The starting design is an antibody Fv that sits over a short helix and its flanking loops on an XRE family transcriptional regulator from Campylobacter. Each effect on binding described here is a prediction from modelled structures, and neither structures nor outcomes have been measured.

Target: MEMIEFEEVLKKTELTKRDFSGLTGVAYQTIINWGSTNKIPPWVSSWLQNYIKSKSYERVKNEVLDIEGIKGD

Starting design: VH: QVQLQQWGAGLLKPSETLSLTCGVYGEFYSDVYWSWVRQPPGKRLEWIGEIFSTGVTLYHPSLKSRVTISLDMSKNQFSLNLTSVTAADTAVYFCARSFIGLRPGFSPWGQGTLVTVSS VL: DIQMTQSPSFVSASVGDRVTITCRASQGVGKRVAWYQQKPGKAPKLVIYAASNLESGVPSRFSGSGSGTEFTLTISSLQPEDFATYYCQHDYDDISFGQGTKLEIK

Numbering runs sequentially along each chain, and binder residues are marked heavy or light. Target R18 forms salt bridges with heavy E50 and light D91, while its neighbour D19 meets heavy Y33, heavy G101 and light R32. Heavy CDR2 covers target G22, L23 and G25. Each mutant is built on the incumbent, the best design so far, and compared with it.

Problem: Heavy Y33 hydrogen-bonds to target R18 and D19, and heavy I100 rests against target D19 and L23. Do heavy Y33D and I100Y favour or disfavour binding?

Solution: They are predicted to disfavour it, and the incumbent stays. The model cannot place this mutant reliably. An acid near target D19 may be repelled, or the tyrosine may be too bulky.

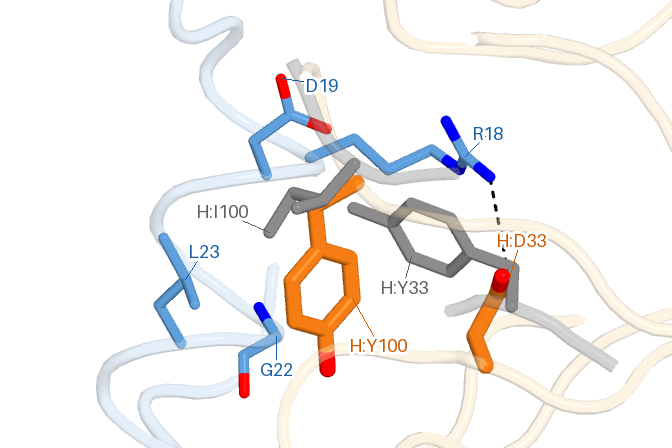
Heavy Y33D and I100Y near target R18, D19, G22 and L23, with old side chains in gray, new ones in orange and target residues in blue. In every panel, a dashed line is a polar contact in that particular model; the text counts only contacts that most of the models share.

Problem: Heavy L58 lies against target R18 and Y28, and heavy I100 against target D19 and L23. How would a binder with heavy L58Y and I100T fare?

Solution: Likely on par with the incumbent, so neither edit is kept. The tyrosine holds both of the leucine's contacts, while the smaller threonine reaches only target D19. Both positions seem to allow some variation.

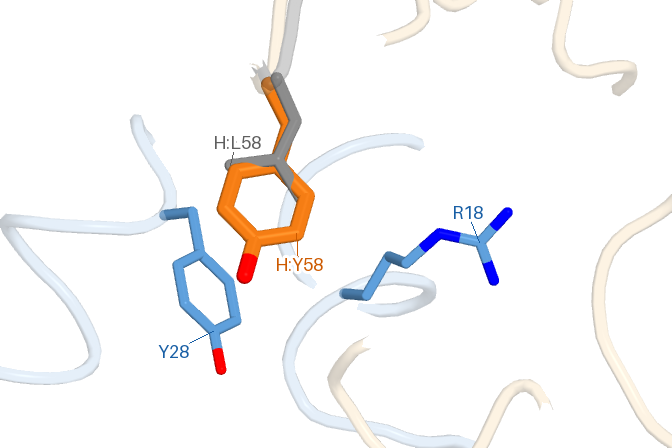
Heavy L58Y beside target R18 and Y28.

Problem: Heavy V56 covers target G25, and heavy L102 leans on target E14. Do heavy V56I and L102K weaken or strengthen binding?

Solution: Neither; predicted binding is steady, and the incumbent remains. The isoleucine extends to target G22. The lysine touches target E14 without forming a salt bridge, so it probably just does the leucine's job.

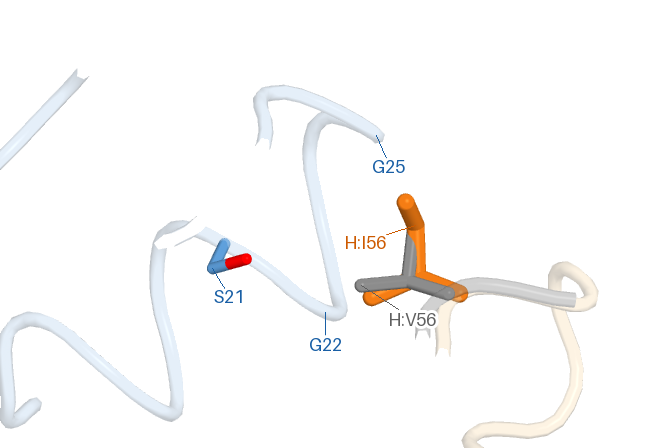
Heavy V56I with target S21, G22 and G25.

Problem: Heavy D31 grazes target L23, and heavy F52 spans target G22 and L23. Does a mutant with heavy D31E and F52I bind more tightly?

Solution: No, it is predicted to bind about as tightly and is set aside. The glutamate still only grazes target L23, and the isoleucine keeps G22 alone. Heavy Y33 loses its bonds to target D19, but new contacts, including light Y92 against target T16, may compensate.

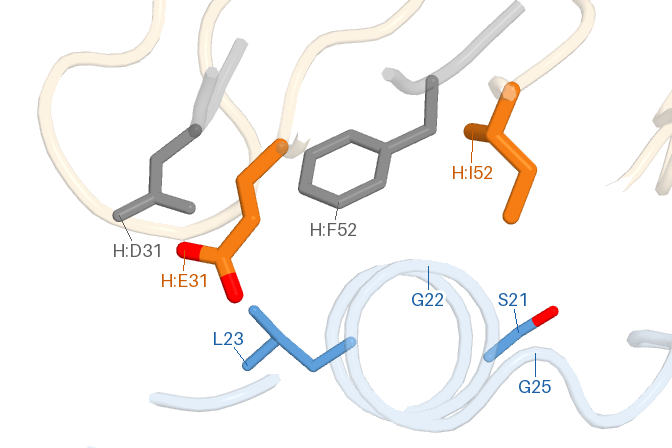
Heavy D31E and F52I near target S21, G22, L23 and G25.

Problem: Heavy V56 sits over target G25, and heavy I100 over target D19 and L23. Do heavy V56N and I100N bring a gain in affinity?

Solution: No, predicted affinity falls, and both are dropped. No dependable binding arrangement emerges. Replacing two hydrophobic side chains with amides may remove too much nonpolar surface at once.

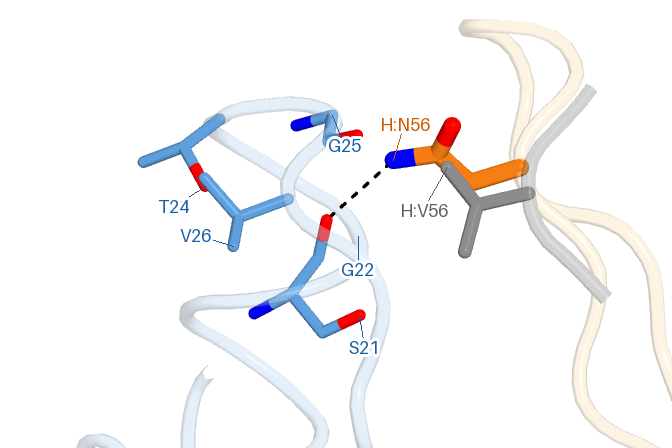
Heavy V56N with target S21, G22, T24, G25 and V26.

Problem: Heavy Y33 bonds to target R18 and D19, while heavy S98 just brushes R18. With heavy Y33R and S98L, would the binder lose grip?

Solution: No, its modelled grip stays about the same, and the incumbent stands. The arginine forms a salt bridge with target D19, and the leucine finds no lasting partner. Heavy E50 loses its bridge to target R18, so one charge pair may simply replace another.

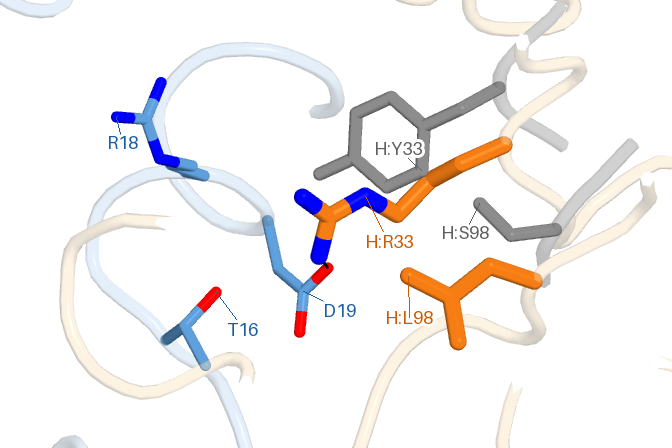
Heavy Y33R and S98L near target T16, R18 and D19.

Problem: Heavy D31 skims target L23, and light G30 has no regular target contact. Do heavy D31E and light G30E favour or disfavour binding?

Solution: They are predicted to favour it, and this mutant becomes the incumbent. Heavy E31 settles against target L23 and light E30 pairs with target K11, although light R32 loses its bridge to target D19. Extra reach probably helps, but heavy D31E brought no gain alongside F52I, and neither edit is tested alone.

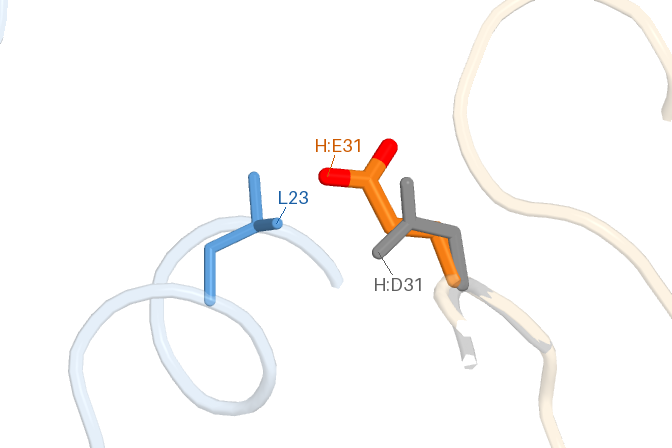
Heavy D31E beside target L23.

Problem: Heavy Y33 engages target R18 and D19, and heavy V56 touches target G25. How would the binder fare with heavy Y33N and V56I?

Solution: Likely level with the incumbent, so the edits go no further. The short asparagine hardly reaches target R18, while the isoleucine spreads over target S21, G22 and G25. That wider coverage and the return of light R32's bridge may offset the missing ring.

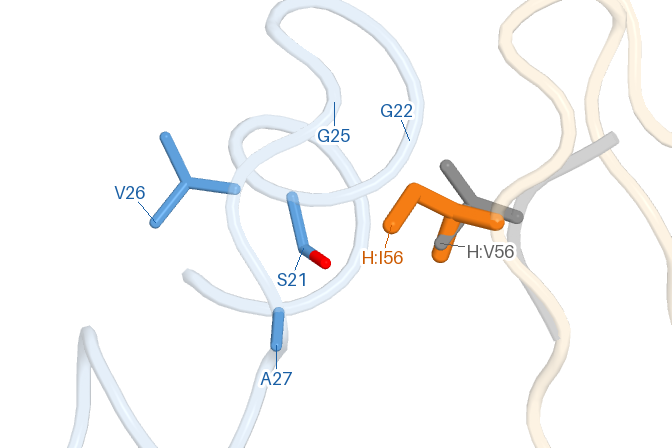
Heavy V56I with target S21, G22, G25, V26 and A27.

Problem: Heavy I100 contacts target D19 and L23, and heavy L102 contacts target E14. Do heavy I100V and L102K weaken or strengthen binding?

Solution: Neither, by prediction, and the incumbent holds. The valine keeps both contacts, and the lysine now forms a salt bridge with target E14, while light E30 loses target K11. Exposed salt bridges compete with water, which may be why exchanging them changes little.

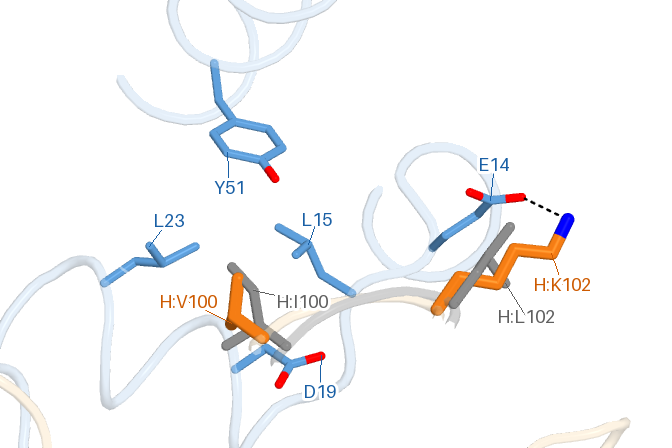
Heavy I100V and L102K among target E14, L15, D19, L23 and Y51.

Problem: Heavy L58 rests on target R18 and Y28, and light D91 forms a salt bridge with R18. Does a mutant with heavy L58N and light D91S bind more tightly?

Solution: Yes, it is predicted to, and it takes over as incumbent. Both new residues make only glancing contact, so their own interactions do not explain the gain. The binder may be reseating: heavy Y33 trades target D19 for the G22 backbone, heavy T54 meets target G25, and light R32 regains target D19. Light E30's bridge to target K11 disappears.

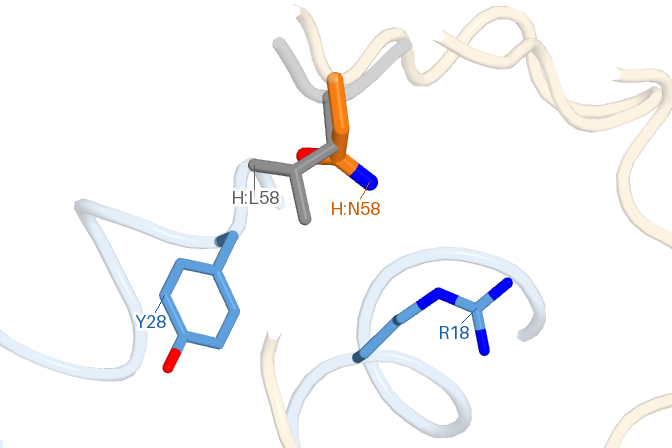
Heavy L58N beside target R18 and Y28.

Problem: Heavy I100 lies on target D19 and L23, and light D93 now lies against target Y28. Do heavy I100V and light D93N raise affinity?

Solution: No, they reduce predicted affinity and are not kept. The valine loses target L23, the asparagine only skims the surface, and heavy Y33 slips from target G22 back to D19. The pair may undo the new seating.

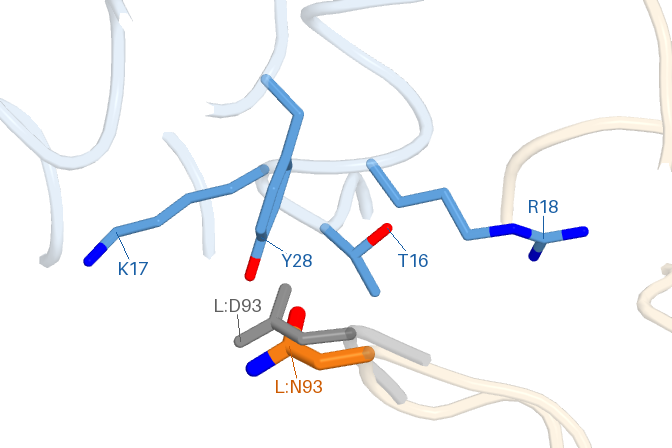
Light D93N near target T16, K17, R18 and Y28.

Problem: Light S91 brushes target T16 and R18, and light D93 contacts target Y28. With light S91D and D93N, would the binder lose grip?

Solution: Yes, its modelled grip loosens, and the incumbent stays. The aspartate restores the bridge to target R18, and the asparagine bonds to the target K17 backbone. Yet heavy Y33 again leaves target G22, and light R32 releases target E14. The restored bridge may pull the binder into a less favourable position.

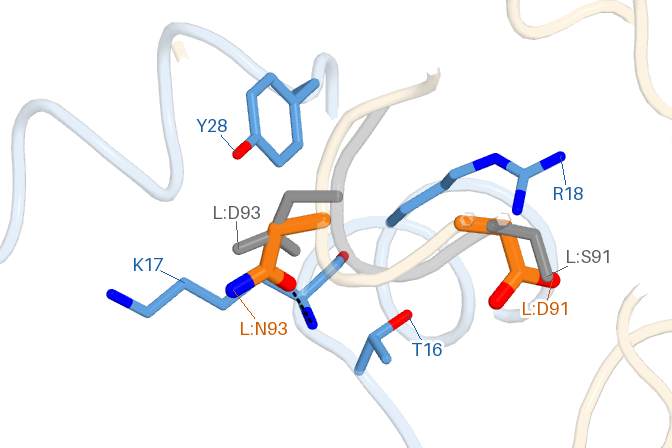
Light S91D and D93N near target T16, K17, R18 and Y28.

Problem: Heavy G101 bonds through its backbone to target D19, and light D93 sits against target Y28. Do heavy G101F and light D93L favour or disfavour binding?

Solution: They are predicted to disfavour it strongly and are discarded. The model settles on no trustworthy complex. A phenyl ring probably cannot fit where glycine approaches so closely, though the leucine may share the blame.

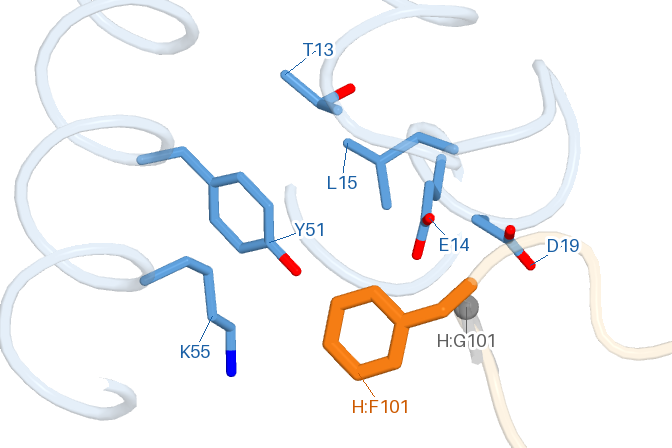
Heavy G101F with target T13, E14, L15, D19, Y51 and K55.

Problem: Heavy F52 covers target G22 and L23, and heavy G101 bonds to target D19. How would the binder fare with heavy F52W and G101A?

Solution: Likely worse than the incumbent, which remains. The tryptophan adds a bond to the target G22 backbone, and the alanine keeps the bond to D19. However, heavy T54 loses target G22 and G25, and heavy E31 loses a salt bridge it has picked up with target K55. The added bulk may push these neighbours away.

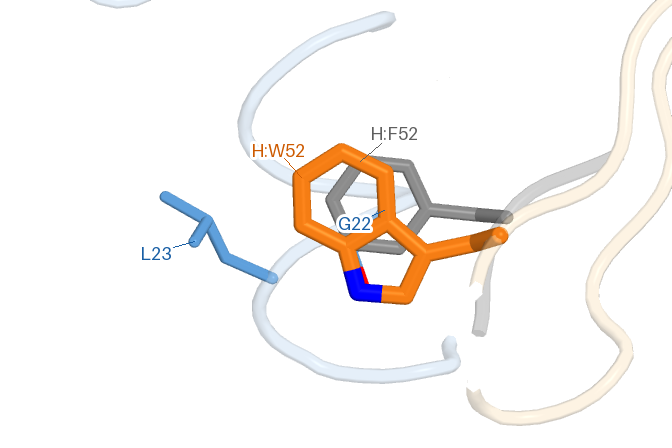
Heavy F52W beside target G22 and L23.

Problem: Heavy E31 touches target L23 and pairs with K55, while heavy I100 touches target D19 and L23. Do heavy E31G and I100V weaken or strengthen binding?

Solution: They weaken predicted binding sharply and are dropped. The glycine makes no consistent contact, and the valine retains only target D19. Since heavy I100V was tolerated in an earlier mutant, the likely trouble is uncovering target L23 at both positions while also losing K55.

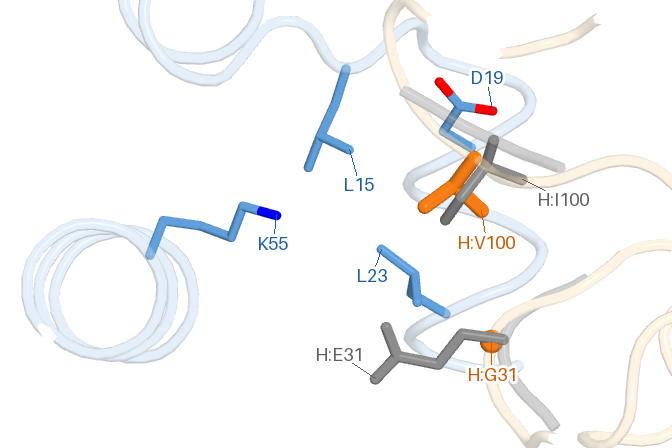
Heavy E31G and I100V among target L15, D19, L23 and K55.

Problem: Heavy Y33 bonds to the target backbone at R18 and G22, and light R32 engages target E14, T16 and D19. Does a mutant with heavy Y33I and light R32L bind more tightly?

Solution: No, it is predicted to bind far less tightly, and the incumbent stands. Both replacements make only faint contact, and neither side chain can form hydrogen bonds or salt bridges. Earlier mutants tolerated arginine or asparagine at heavy 33, so stripping the polar groups from both positions is the probable cost.

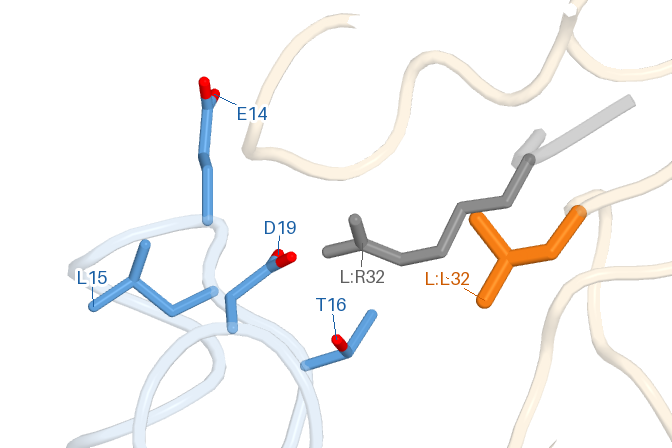
Light R32L near target E14, L15, T16 and D19.

Problem: Heavy L102 leans on target E14, and light D93 on target Y28. Do heavy L102P and light D93N bring a gain in affinity?

Solution: Yes, predicted affinity improves, and both edits join the incumbent. The proline keeps target E14, while the asparagine holds target Y28 and bonds to the K17 and R18 backbone. Heavy S98 also bonds to target R18. Light D93N appeared in two losing mutants, so its value seems to depend on context, perhaps on proline stiffening heavy CDR3.

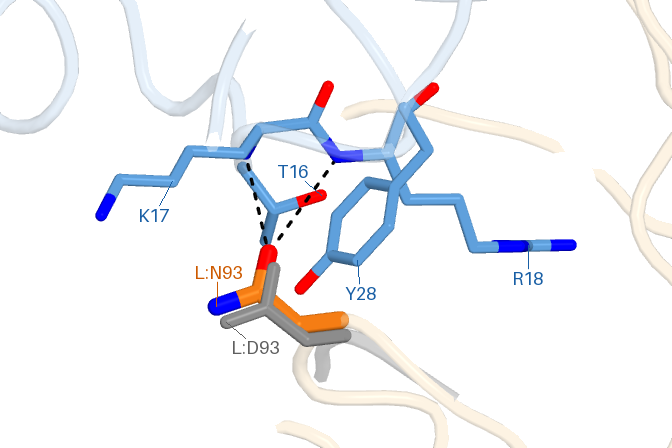
Light D93N with target T16, K17, R18 and Y28.

That mutant is the best overall, carrying heavy D31E, L58N and L102P with light G30E, D91S and D93N. It is predicted to bind far better than the starting design, with moderate confidence in the modelled interface.

Final design: VH: QVQLQQWGAGLLKPSETLSLTCGVYGEFYSEVYWSWVRQPPGKRLEWIGEIFSTGVTNYHPSLKSRVTISLDMSKNQFSLNLTSVTAADTAVYFCARSFIGPRPGFSPWGQGTLVTVSS VL: DIQMTQSPSFVSASVGDRVTITCRASQGVEKRVAWYQQKPGKAPKLVIYAASNLESGVPSRFSGSGSGTEFTLTISSLQPEDFATYYCQHSYNDISFGQGTKLEIK

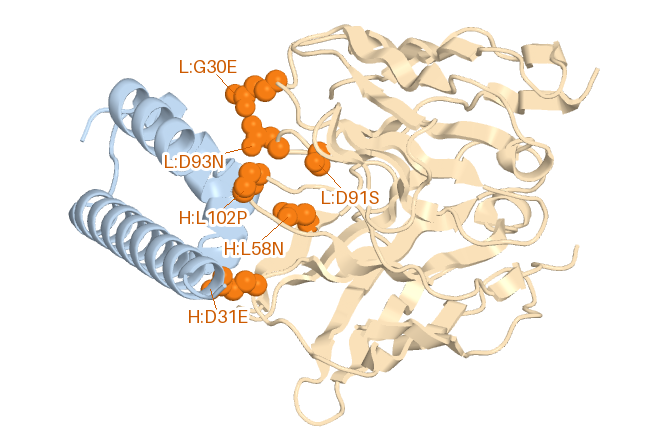
The final complex, with the target in pale blue, the binder in pale orange and side chains that differ from the start as orange spheres.

The predictions favour a polar network around target R18 and D19. R18 takes an acid at heavy 50 and a hydroxyl at heavy 98, with light I95 alongside, while D19 takes arginine at light 32 and the backbone of glycine at heavy 101. The target's exposed backbone suits hydrogen-bonding side chains at heavy Y33, heavy T54 and, alongside heavy P102, light N93.

Target G22, L23 and G25 favour nonpolar cover from heavy F52, V56 and I100, helped by the long side chain of heavy E31. Small polar residues serve together at heavy 58 and light 91, and an extra salt bridge is no guarantee of better predicted binding. Bearing in mind that the edits came in pairs, the predictions argue against adding bulk at heavy 101, uncovering target L23, or making heavy 33 and light 32 both aliphatic.